Biochemist: The target is a CdiI immunity protein domain-containing protein from Enterobacterales, and the binder is an antibody Fv, numbered sequentially along each chain.

Target: MDKNIEKPCELDNLVIIYFGQDCDIFDENCDFDNLLNEYLNTSSAFSLRMLLANLSELNGQSDRYEVLLGRYNGEFAPERWGLTAQEWLDIVNQRLIDYMHEKGYSTELSHF

Starting design: VH: QVQLQQSGPRLVRPSQTLSLTCAISGDSVSNSRASWSWIRQSPSRGLEWLGRTYLGKKRTDDYAVSVKSRITVNPDTSRNQFTLQLNSVTPEDTALYYCARILYTPGRSIGPFDYWGQGTLVTVSS VL: QSALTQPASVSGSPGQSITISCTGTSSDINNYDYISWYQQHPDKAPKVLLYEVSKRPSGVSSRFSGSKSGNTASLTISGLQAEDQADYHCSSYVGGYTWVFGGGTKLTVL

Folding the sequences together gives this model.
Amino acid sequence: MDKNIEKPCELDNLVIIYFGQDCDIFDENCDFDNLLNEYLNTSSAFSLRMLLANLSELNGQSDRYEVLLGRYNGEFAPERWGLTAQEWLDIVNQRLIDYMHEKGYSTELSHF
Amino acid sequence: QVQLQQSGPRLVRPSQTLSLTCAISGDSVSNSRASWSWIRQSPSRGLEWLGRTYLGKKRTDDYAVSVKSRITVNPDTSRNQFTLQLNSVTPEDTALYYCARILYTPGRSIGPFDYWGQGTLVTVSS
Amino acid sequence: QSALTQPASVSGSPGQSITISCTGTSSDINNYDYISWYQQHPDKAPKVLLYEVSKRPSGVSSRFSGSKSGNTASLTISGLQAEDQADYHCSSYVGGYTWVFGGGTKLTVL
């Protein structure tokens, strides 16, 4: 059963495209930090706020890791980077917030 | 400009193997920002995605469940082309076959199929 | 048989707007926004009109617009012209690097 991530879902782009099986499109070694930096550096402030909203909605759910597995099936595979699903989410969420603060982007979600 | 030029037989008998070739100009089959697909079209089923190959650092292939046991999509970097091999064909494999590209760009989705070959009508008949 | 259902045909007069629907299961069309539309003139290969529900590639007229609500994606063609007479196909990414297509819609411009 697919879960309650609001549409449009920017998390899909991050998981399926940047951290997907073809991740070497964005970094030849599929290094976690390089992939995440490529996503952050090429995304608009609007897209990043949408991702923040997706993560906020997801992190409010007690079954959030089951939600990720259900939505992305085998495409969400944090073990490829030696991470648990929790570690992956925590790192991505923290890096997103830090990046937006560094760029002076609004993290206020009332605009969605 | 990118062109996909198809070649291959137009008549194949049941139980034989269907083999088609898609030659690429204006791009490379090993372009790390692209993947290469085969799609077919019939009056009864419309367009049907069959499979793809991607030559990144490591080759990956994905196939539609309906043909997975019979299909292979092979890249050929020396000739800058990729091929479809569909084994054990039946009359239900009669269709207009297309090759197509997906280009990945920053901030772009998976898809669309942005360049298509001209199409090859293949009839499977005894 | 097709995972996505489209009307077999639609028609309109020059200058009118028409909408073509593309409906599937939640897993086939609602889960993601990787939905594309293709125009196919007789004896020609399909050409992309829209991707990611509503985005237009360079060179595609703004008369083509797209939307999705629930399990239905829609292509709208405004200011209908004779050259719009063609077949129209929707597609959706369904995960695992696999795609499904609609059965196609023949648009007749009268």
């Amino acid at each position: 059963m697919d879960k309650n991530i609001e549409k449009p879902c920017e998390l899909d782009n991050l998981v399926i495209i940047y951290f997907g099986q073809d991740c070497d499109i964005f970094d030849e070694n599929c290094d976690f930090d390089n992939l995440l930096n490529e996503y952050l550096n090429t995304s608009s402030a609007f897209s990043l706020r949408m991702l923040l909203a997706n993560l906020s909605e997801l992190n409010g759910q007690s079954d959030r890791y089951e939600v990720l597995l259900g939505r992305y099936n085998g495409e969400f595979a944090p073990e490829r980077w030696g991470l648990t699903a929790q570690e992956w989410l925590d790192i991505v969420n923290q890096r997103l917030i830090d990046y937006m603060h560094e760029k002076g982007y609004s993290t206020e979600l009332s605009h969605f | 400009q990118v062109q996909l030029q198809q070649s291959g037989p137009r008549l194949v008998r049941p139980s034989q193997t269907l083999s088609l070739t898609c030659a690429i100009s204006g791009d490379s089959v090993s372009n790390s920002r692209a993947s290469w697909s085969w799609i077919r079209q019939s009056p009864s089923r419309g367009l049907e995605w069959l499979g793809r190959t991607y030559l990144g650092k490591k080759r990956t292939d994905d196939y539609a469940v309906s043909v997975k046991s019979r299909i292979t999509v092979n890249p050929d970097t020396s000739r800058n082309q990729f091929t479809l091999q569909l084994n054990s064909v039946t009359p239900e494999d009669t269709a207009l076959y297309y090759c197509a590209r997906i280009l990945y760009t920053p901030g772009r989705s998976i898809g669309p199929f942005d360049y298509w070959g001209q199409g090859t009508l293949v009839t499977v008949s005894s | 048989q097709s995972a996505l259902t489209q009307p077999a045909s639609v028609s309109g007069s020059p200058g009118q707007s028409i909408t073509i629907s593309c409906t599937g299961t939640s897993s086939d069309i609602n889960n993601y926004d990787y939905i594309s539309w293709y125009q196919q003139h007789p004896d020609k290969a399909p050409k992309v009109l829209l991707y990611e529900v509503s985005k237009r590639p360079s060179g595609v007229s703004s008369r083509f617009s797209g939307s999705k609500s629930g399990n239905t994606a829609s292509l709208t063609i405004s200011g209908l012209q004779a050259e719009d007479q063609a077949d129209y196909h929707c597609s959706s990414y369904v995960g695992g690097y696999t795609w499904v297509f609609g059965g196609g819609t023949k648009l007749t411009v009268l």

How does the antibody sit?

Structural biologist: The structures and binding changes I describe are all predictions, not measurements. The heavy chain covers target Q21 to I25, with heavy-chain R52 forming a salt bridge to target D22. Light-chain tyrosines lie against the helical target residues D12, N13, I16 and I17, and also reach R71 and E75. Each candidate is compared with the parent, the best design so far.

Biochemist: What does light-chain S26->R do in CDR-L1?

Structural biologist: Predicted affinity is essentially unchanged. Neither side chain makes a lasting contact with the target, and serine stays.

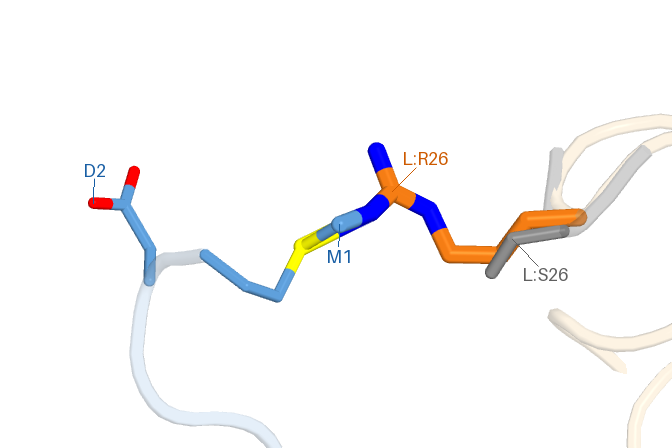
Light-chain S26->R with target M1 and D2, showing the old side chain in gray, the new in orange and target residues in blue. Here and below, any dashes link polar atoms that lie close in one sampled model; the discussion ignores those that don't recur across predictions.

Biochemist: And heavy-chain Y104->F, in CDR-H3?

Structural biologist: Predicted affinity falls. The tyrosine rests on target I25 and hydrogen-bonds to D22. Losing its hydroxyl may matter, but this candidate's placement is too uncertain to tell.

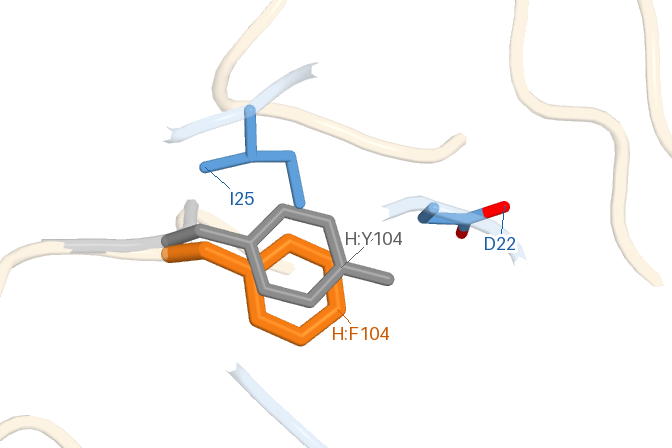
Heavy-chain Y104->F with target D22 and I25.

Biochemist: What about heavy-chain S109->G, in the same loop?

Structural biologist: Predicted affinity rises sharply, making this the parent. Serine grazes target I17, and glycine only grazes N13 and I17. Elsewhere, heavy-chain R33 and P106 settle against target F26, although heavy-chain Y104 loses its bond to target D22. My inference is that glycine's small size and backbone freedom let the loop sit better.

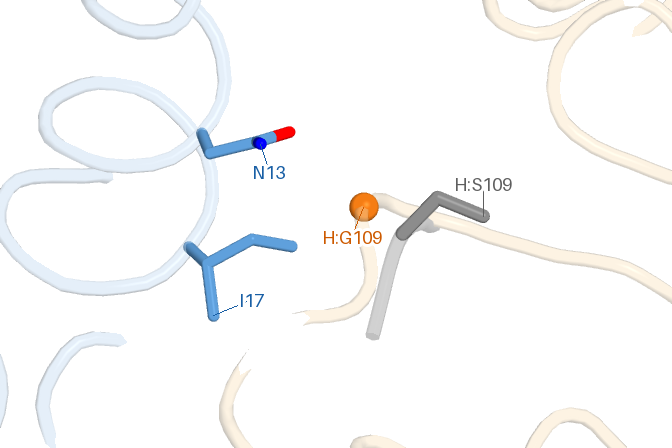
Heavy-chain S109->G with target N13 and I17.

Biochemist: How does light-chain Y34->H/Y97->L fare, across CDR-L1 and CDR-L3?

Structural biologist: There is a large decrease in predicted affinity. In the parent, light-chain Y34 hydrogen-bonds to the target backbone at D12 and N13, and light-chain Y97 does so at I16, Q21 and D22. Shorter side chains probably cannot reproduce those bonds, but the pose is unreliable and the two effects cannot be separated.

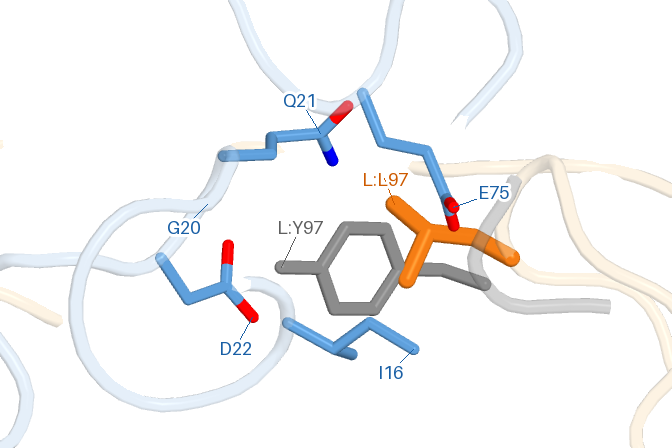
Light-chain Y97->L, overlaid on the parent's pose, with target I16, G20, Q21, D22 and E75.

Biochemist: And light-chain G95->N, in CDR-L3?

Structural biologist: Predicted affinity falls steeply. Asparagine presses against target E75, which glycine only skims, and the backbone of heavy-chain G107 gains a bond to target Y18. However, heavy-chain T60 loses its bond to target D22, so the added contact may come at a cost elsewhere.

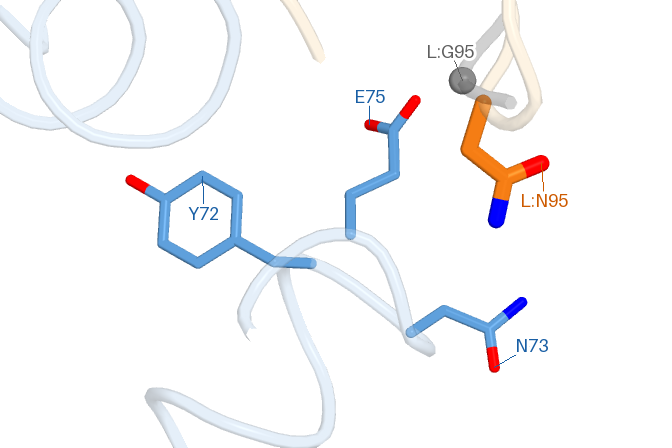
Light-chain G95->N with target Y72, N73 and E75.

Biochemist: What about light-chain G95->S?

Structural biologist: Predicted affinity decreases, though less than with asparagine. Serine brushes target N73 and E75. Heavy-chain Y104 regains its bond to target D22, but heavy-chain T60 again loses its own. Both results suggest that a side chain here disturbs the wider fit, and glycine stays.

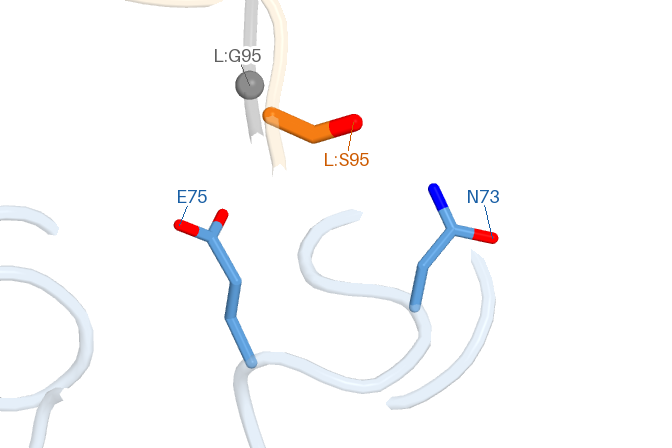
Light-chain G95->S with target N73 and E75.

Biochemist: What happens with heavy-chain S32->R/light-chain N31->K, in each chain's first CDR?

Structural biologist: Predicted affinity increases, and both changes carry forward. Where serine hardly reaches target D24 and I25, arginine hydrogen-bonds to their backbone and lies against E28, plausibly suiting that acidic stretch. Lysine keeps the existing backbone bond to target R71, adds a bond to that residue's backbone and packs against it. Either change, or both, could be responsible.

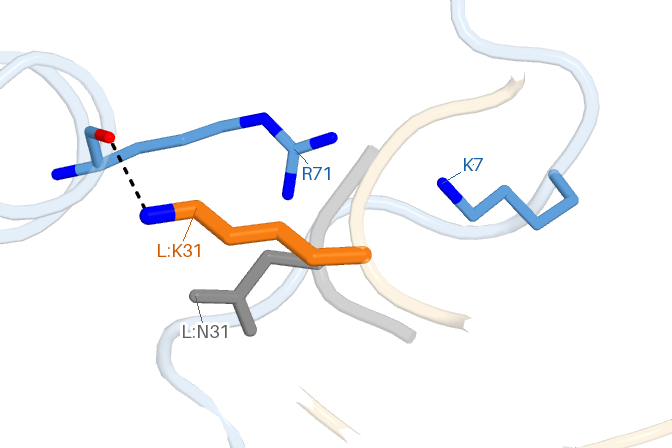
Light-chain N31->K with target K7 and R71.

Biochemist: And light-chain Y34->N by itself?

Structural biologist: Predicted affinity falls a long way. The tyrosine rests on target D12 and hydrogen-bonds to D12 and N13. Asparagine is polar too, but probably lacks the reach and ring surface. With no dependable pose, its own contacts are unknown.

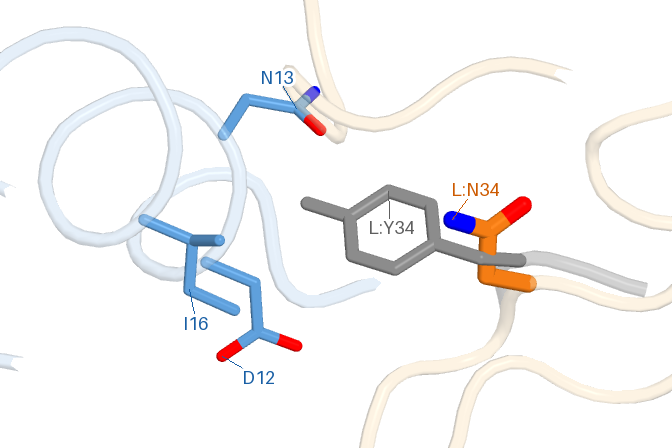
Light-chain Y34->N, overlaid on the parent's pose, with target D12, N13 and I16.

Biochemist: What does heavy-chain G109->A/light-chain Y93->R do?

Structural biologist: It decreases predicted affinity greatly. The CDR-L3 tyrosine lies on target I16 and bonds to E75, whereas arginine merely grazes I17. Alanine loses glycine's faint contacts. The antibody also shifts, and heavy-chain R33 no longer packs against target I25 and F26. Neither change can be blamed alone.

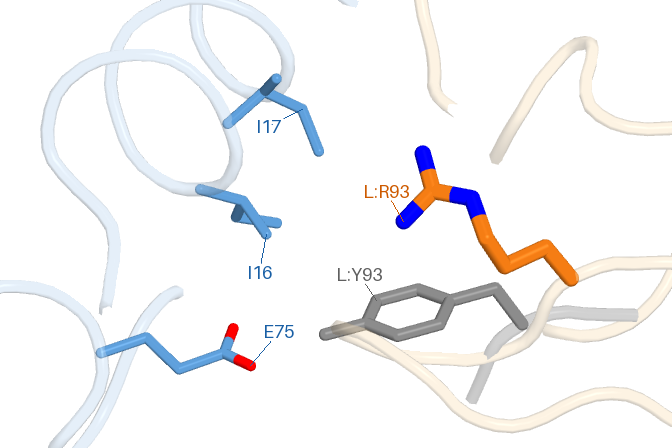
Light-chain Y93->R with target I16, I17 and E75.

Biochemist: How about heavy-chain T105->I/R108->G, both in CDR-H3?

Structural biologist: Predicted affinity falls sharply. Before and after, the first position only skims target F26, and the second the area around N13 and I17. Heavy-chain G107 gains backbone bonds to target Y18 and T42, while heavy-chain R32 and T60 lose bonds to target I25 and D22, respectively. These contacts do not readily explain so large a fall.

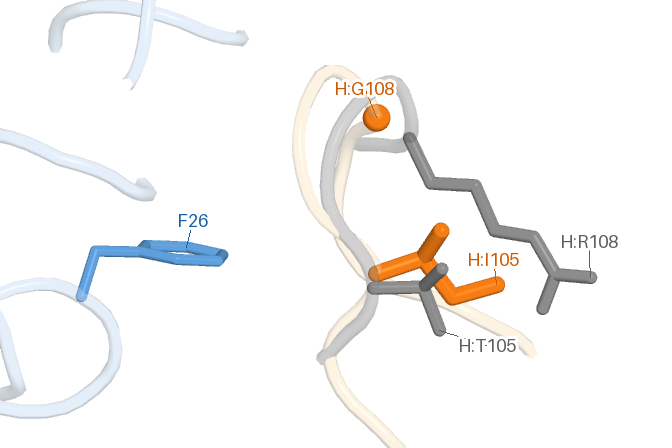
Heavy-chain T105->I/R108->G with target F26.

Biochemist: And heavy-chain P106->E?

Structural biologist: Predicted affinity decreases. Proline sits against target F26 and T42, while glutamate only brushes Y18 and F26. Heavy-chain R108 gains a salt bridge to target E10, but heavy-chain R32 and R33 lose contacts with target I25. Proline's rigid ring may support the neighbouring loop's fit as well as its own.

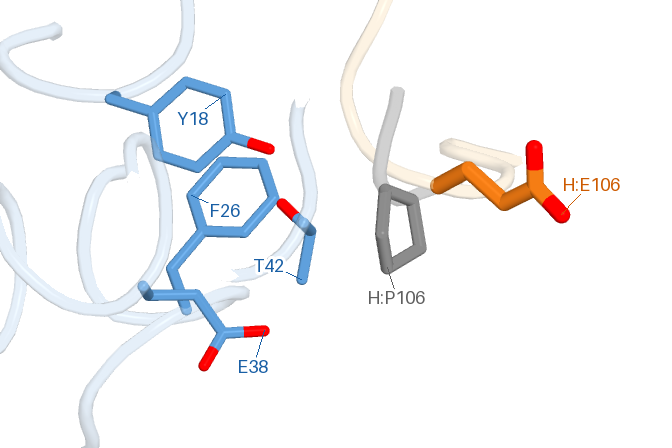
Heavy-chain P106->E with target Y18, F26, E38 and T42.

Biochemist: What comes of heavy-chain Y54->R/G109->I?

Structural biologist: A fall in predicted affinity. In CDR-H2, arginine trades tyrosine's hydrogen bonds to target D24 and I25 for salt bridges to D22 and D24. Isoleucine packs against target N13 and I17. Meanwhile, heavy-chain R32 and R33 lose contacts in the target's I25 and F26 patch, which may outweigh what the pair adds.

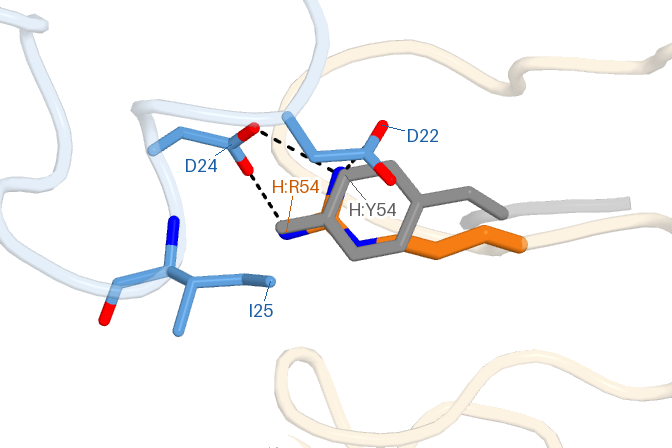
Heavy-chain Y54->R with target D22, D24 and I25.

Biochemist: And heavy-chain T60->K/light-chain Y32->W?

Structural biologist: Predicted affinity decreases steeply. Lysine, in CDR-H2, lies against target Q21 without threonine's bond to D22. Tryptophan, in CDR-L1, still covers target D12 and I16 and adds Y72, but lacks tyrosine's bonds to R71 and E75. Both exchange hydrogen bonding for bulk, and either could account for the loss.

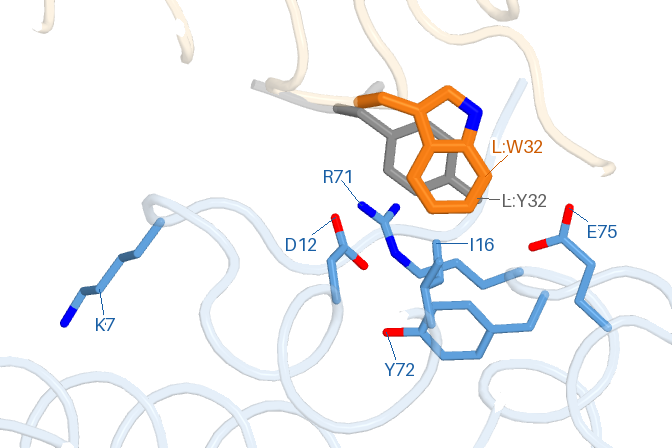
Light-chain Y32->W with target K7, D12, I16, R71, Y72 and E75.

Biochemist: What about heavy-chain R33->L, in CDR-H1?

Structural biologist: That brings a large fall in predicted affinity. Arginine lies across target I25 and F26 and bonds to the I25 backbone, while leucine scarcely reaches I25. Even this hydrophobic patch seems to favor a long side chain with a hydrogen-bonding tip.

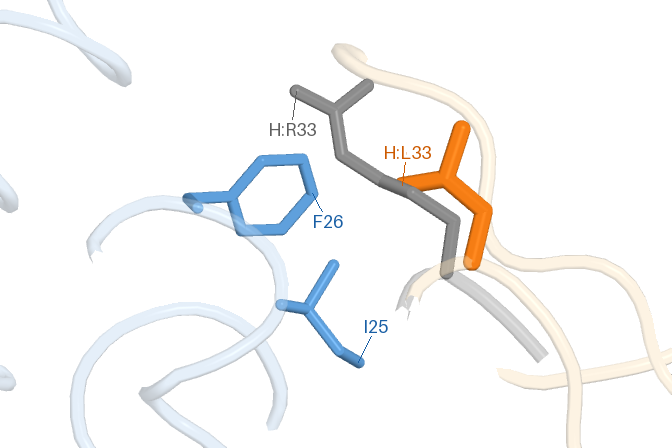
Heavy-chain R33->L with target I25 and F26.

Biochemist: How does heavy-chain P106->I do?

Structural biologist: Predicted affinity falls. Isoleucine keeps none of proline's contact with target F26 and T42, and heavy-chain R32 and R33 again lose contacts. Since a charged and a hydrophobic replacement both do worse, I infer that proline's shape is what counts.

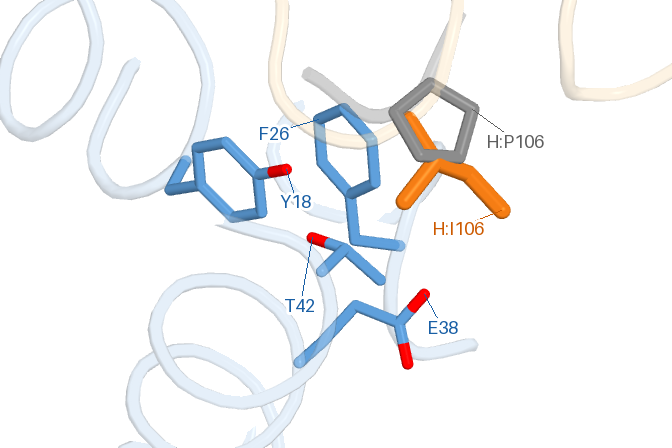
Heavy-chain P106->I with target Y18, F26, E38 and T42.

Biochemist: And heavy-chain R108->E/light-chain N30->G?

Structural biologist: Predicted affinity rises, so this becomes the parent. Arginine skims target N13 and I17, and glutamate just I17. Glycine, in CDR-L1, gives up asparagine's faint touch on target K7. Light-chain Y93 gains packing against target E75, but heavy-chain I110 loses packing against target I16, and light-chain Y32 its bond to target R71. The contacts leave the rise unexplained, and neither change is isolated.

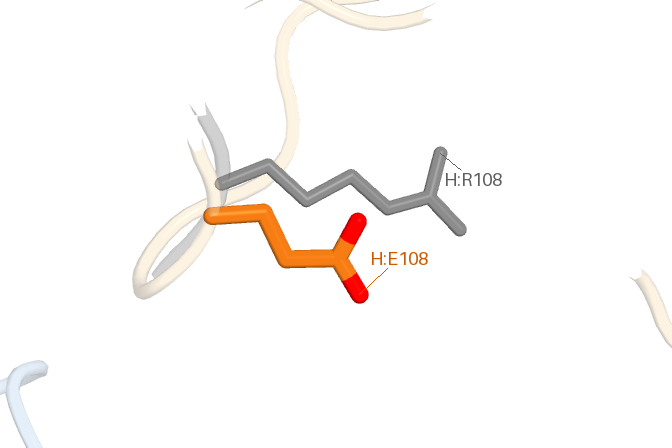
Heavy-chain R108->E, with no target residue close enough to draw.

Biochemist: What does heavy-chain Y104->L/light-chain Y97->K do?

Structural biologist: Predicted affinity decreases greatly. Leucine still rests on target I25, but lysine loses tyrosine's packing and its bonds to the target backbone at I16 and Q21. The antibody shifts, and heavy-chain R33 and Y54 lose contacts. The local loss looks greater at the lysine, though both changes may contribute.

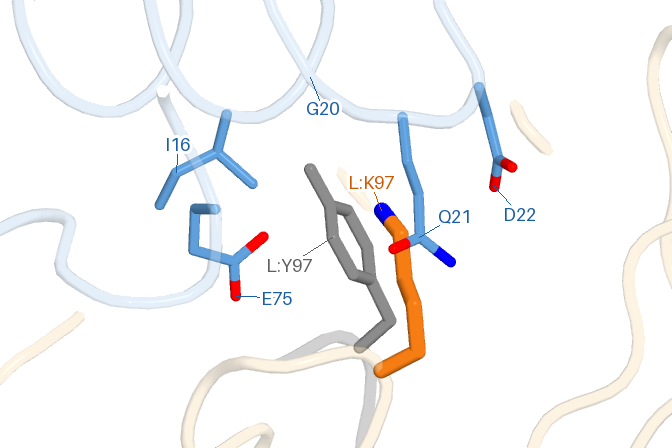
Light-chain Y97->K with target I16, G20, Q21, D22 and E75.

Biochemist: Which candidate ranks highest overall?

Structural biologist: The one carrying heavy-chain S32->R/R108->E/S109->G and light-chain N30->G/N31->K. Its predicted affinity is far above the starting design's, and its interface is modelled with confidence.

Final design: VH: QVQLQQSGPRLVRPSQTLSLTCAISGDSVSNRRASWSWIRQSPSRGLEWLGRTYLGKKRTDDYAVSVKSRITVNPDTSRNQFTLQLNSVTPEDTALYYCARILYTPGEGIGPFDYWGQGTLVTVSS VL: QSALTQPASVSGSPGQSITISCTGTSSDIGKYDYISWYQQHPDKAPKVLLYEVSKRPSGVSSRFSGSKSGNTASLTISGLQAEDQADYHCSSYVGGYTWVFGGGTKLTVL

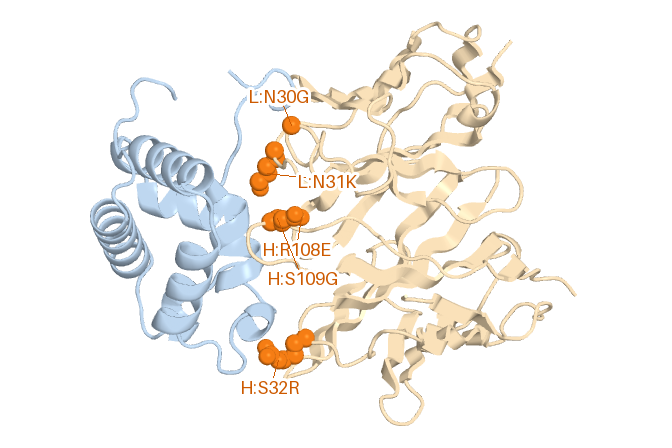
The whole final complex, with the target pale blue, the binder pale orange and side chains that differ from the start as orange spheres.

Biochemist: So what does this target want from a binder?

Structural biologist: Along target Q21 to E28, the predictions favor side chains that combine packing with hydrogen bonding. Heavy-chain R33 is the clearest case, alongside heavy-chain R32, Y54 and T60, with heavy-chain R52 supplying a salt bridge. In CDR-H3, they favor tyrosine at 104 against target I25, proline at 106 against target F26, and glycine at 109.

Around the target's D12 to I17 helix and E75, they favor tyrosines at light-chain 32, 34, 93 and 97, although only 34 is tested alone. Light-chain 95 does best as glycine. Light-chain K31 is favored together with heavy-chain R32, and light-chain G30 together with heavy-chain E108.

They argue against shortening heavy-chain R33, replacing the interface tyrosines or the CDR-H3 proline, and adding side chains at heavy-chain 109 or light-chain 95. An extra salt bridge or more bulk is no assurance of higher predicted affinity, especially when contacts with target D22, I25 and F26 are lost in exchange.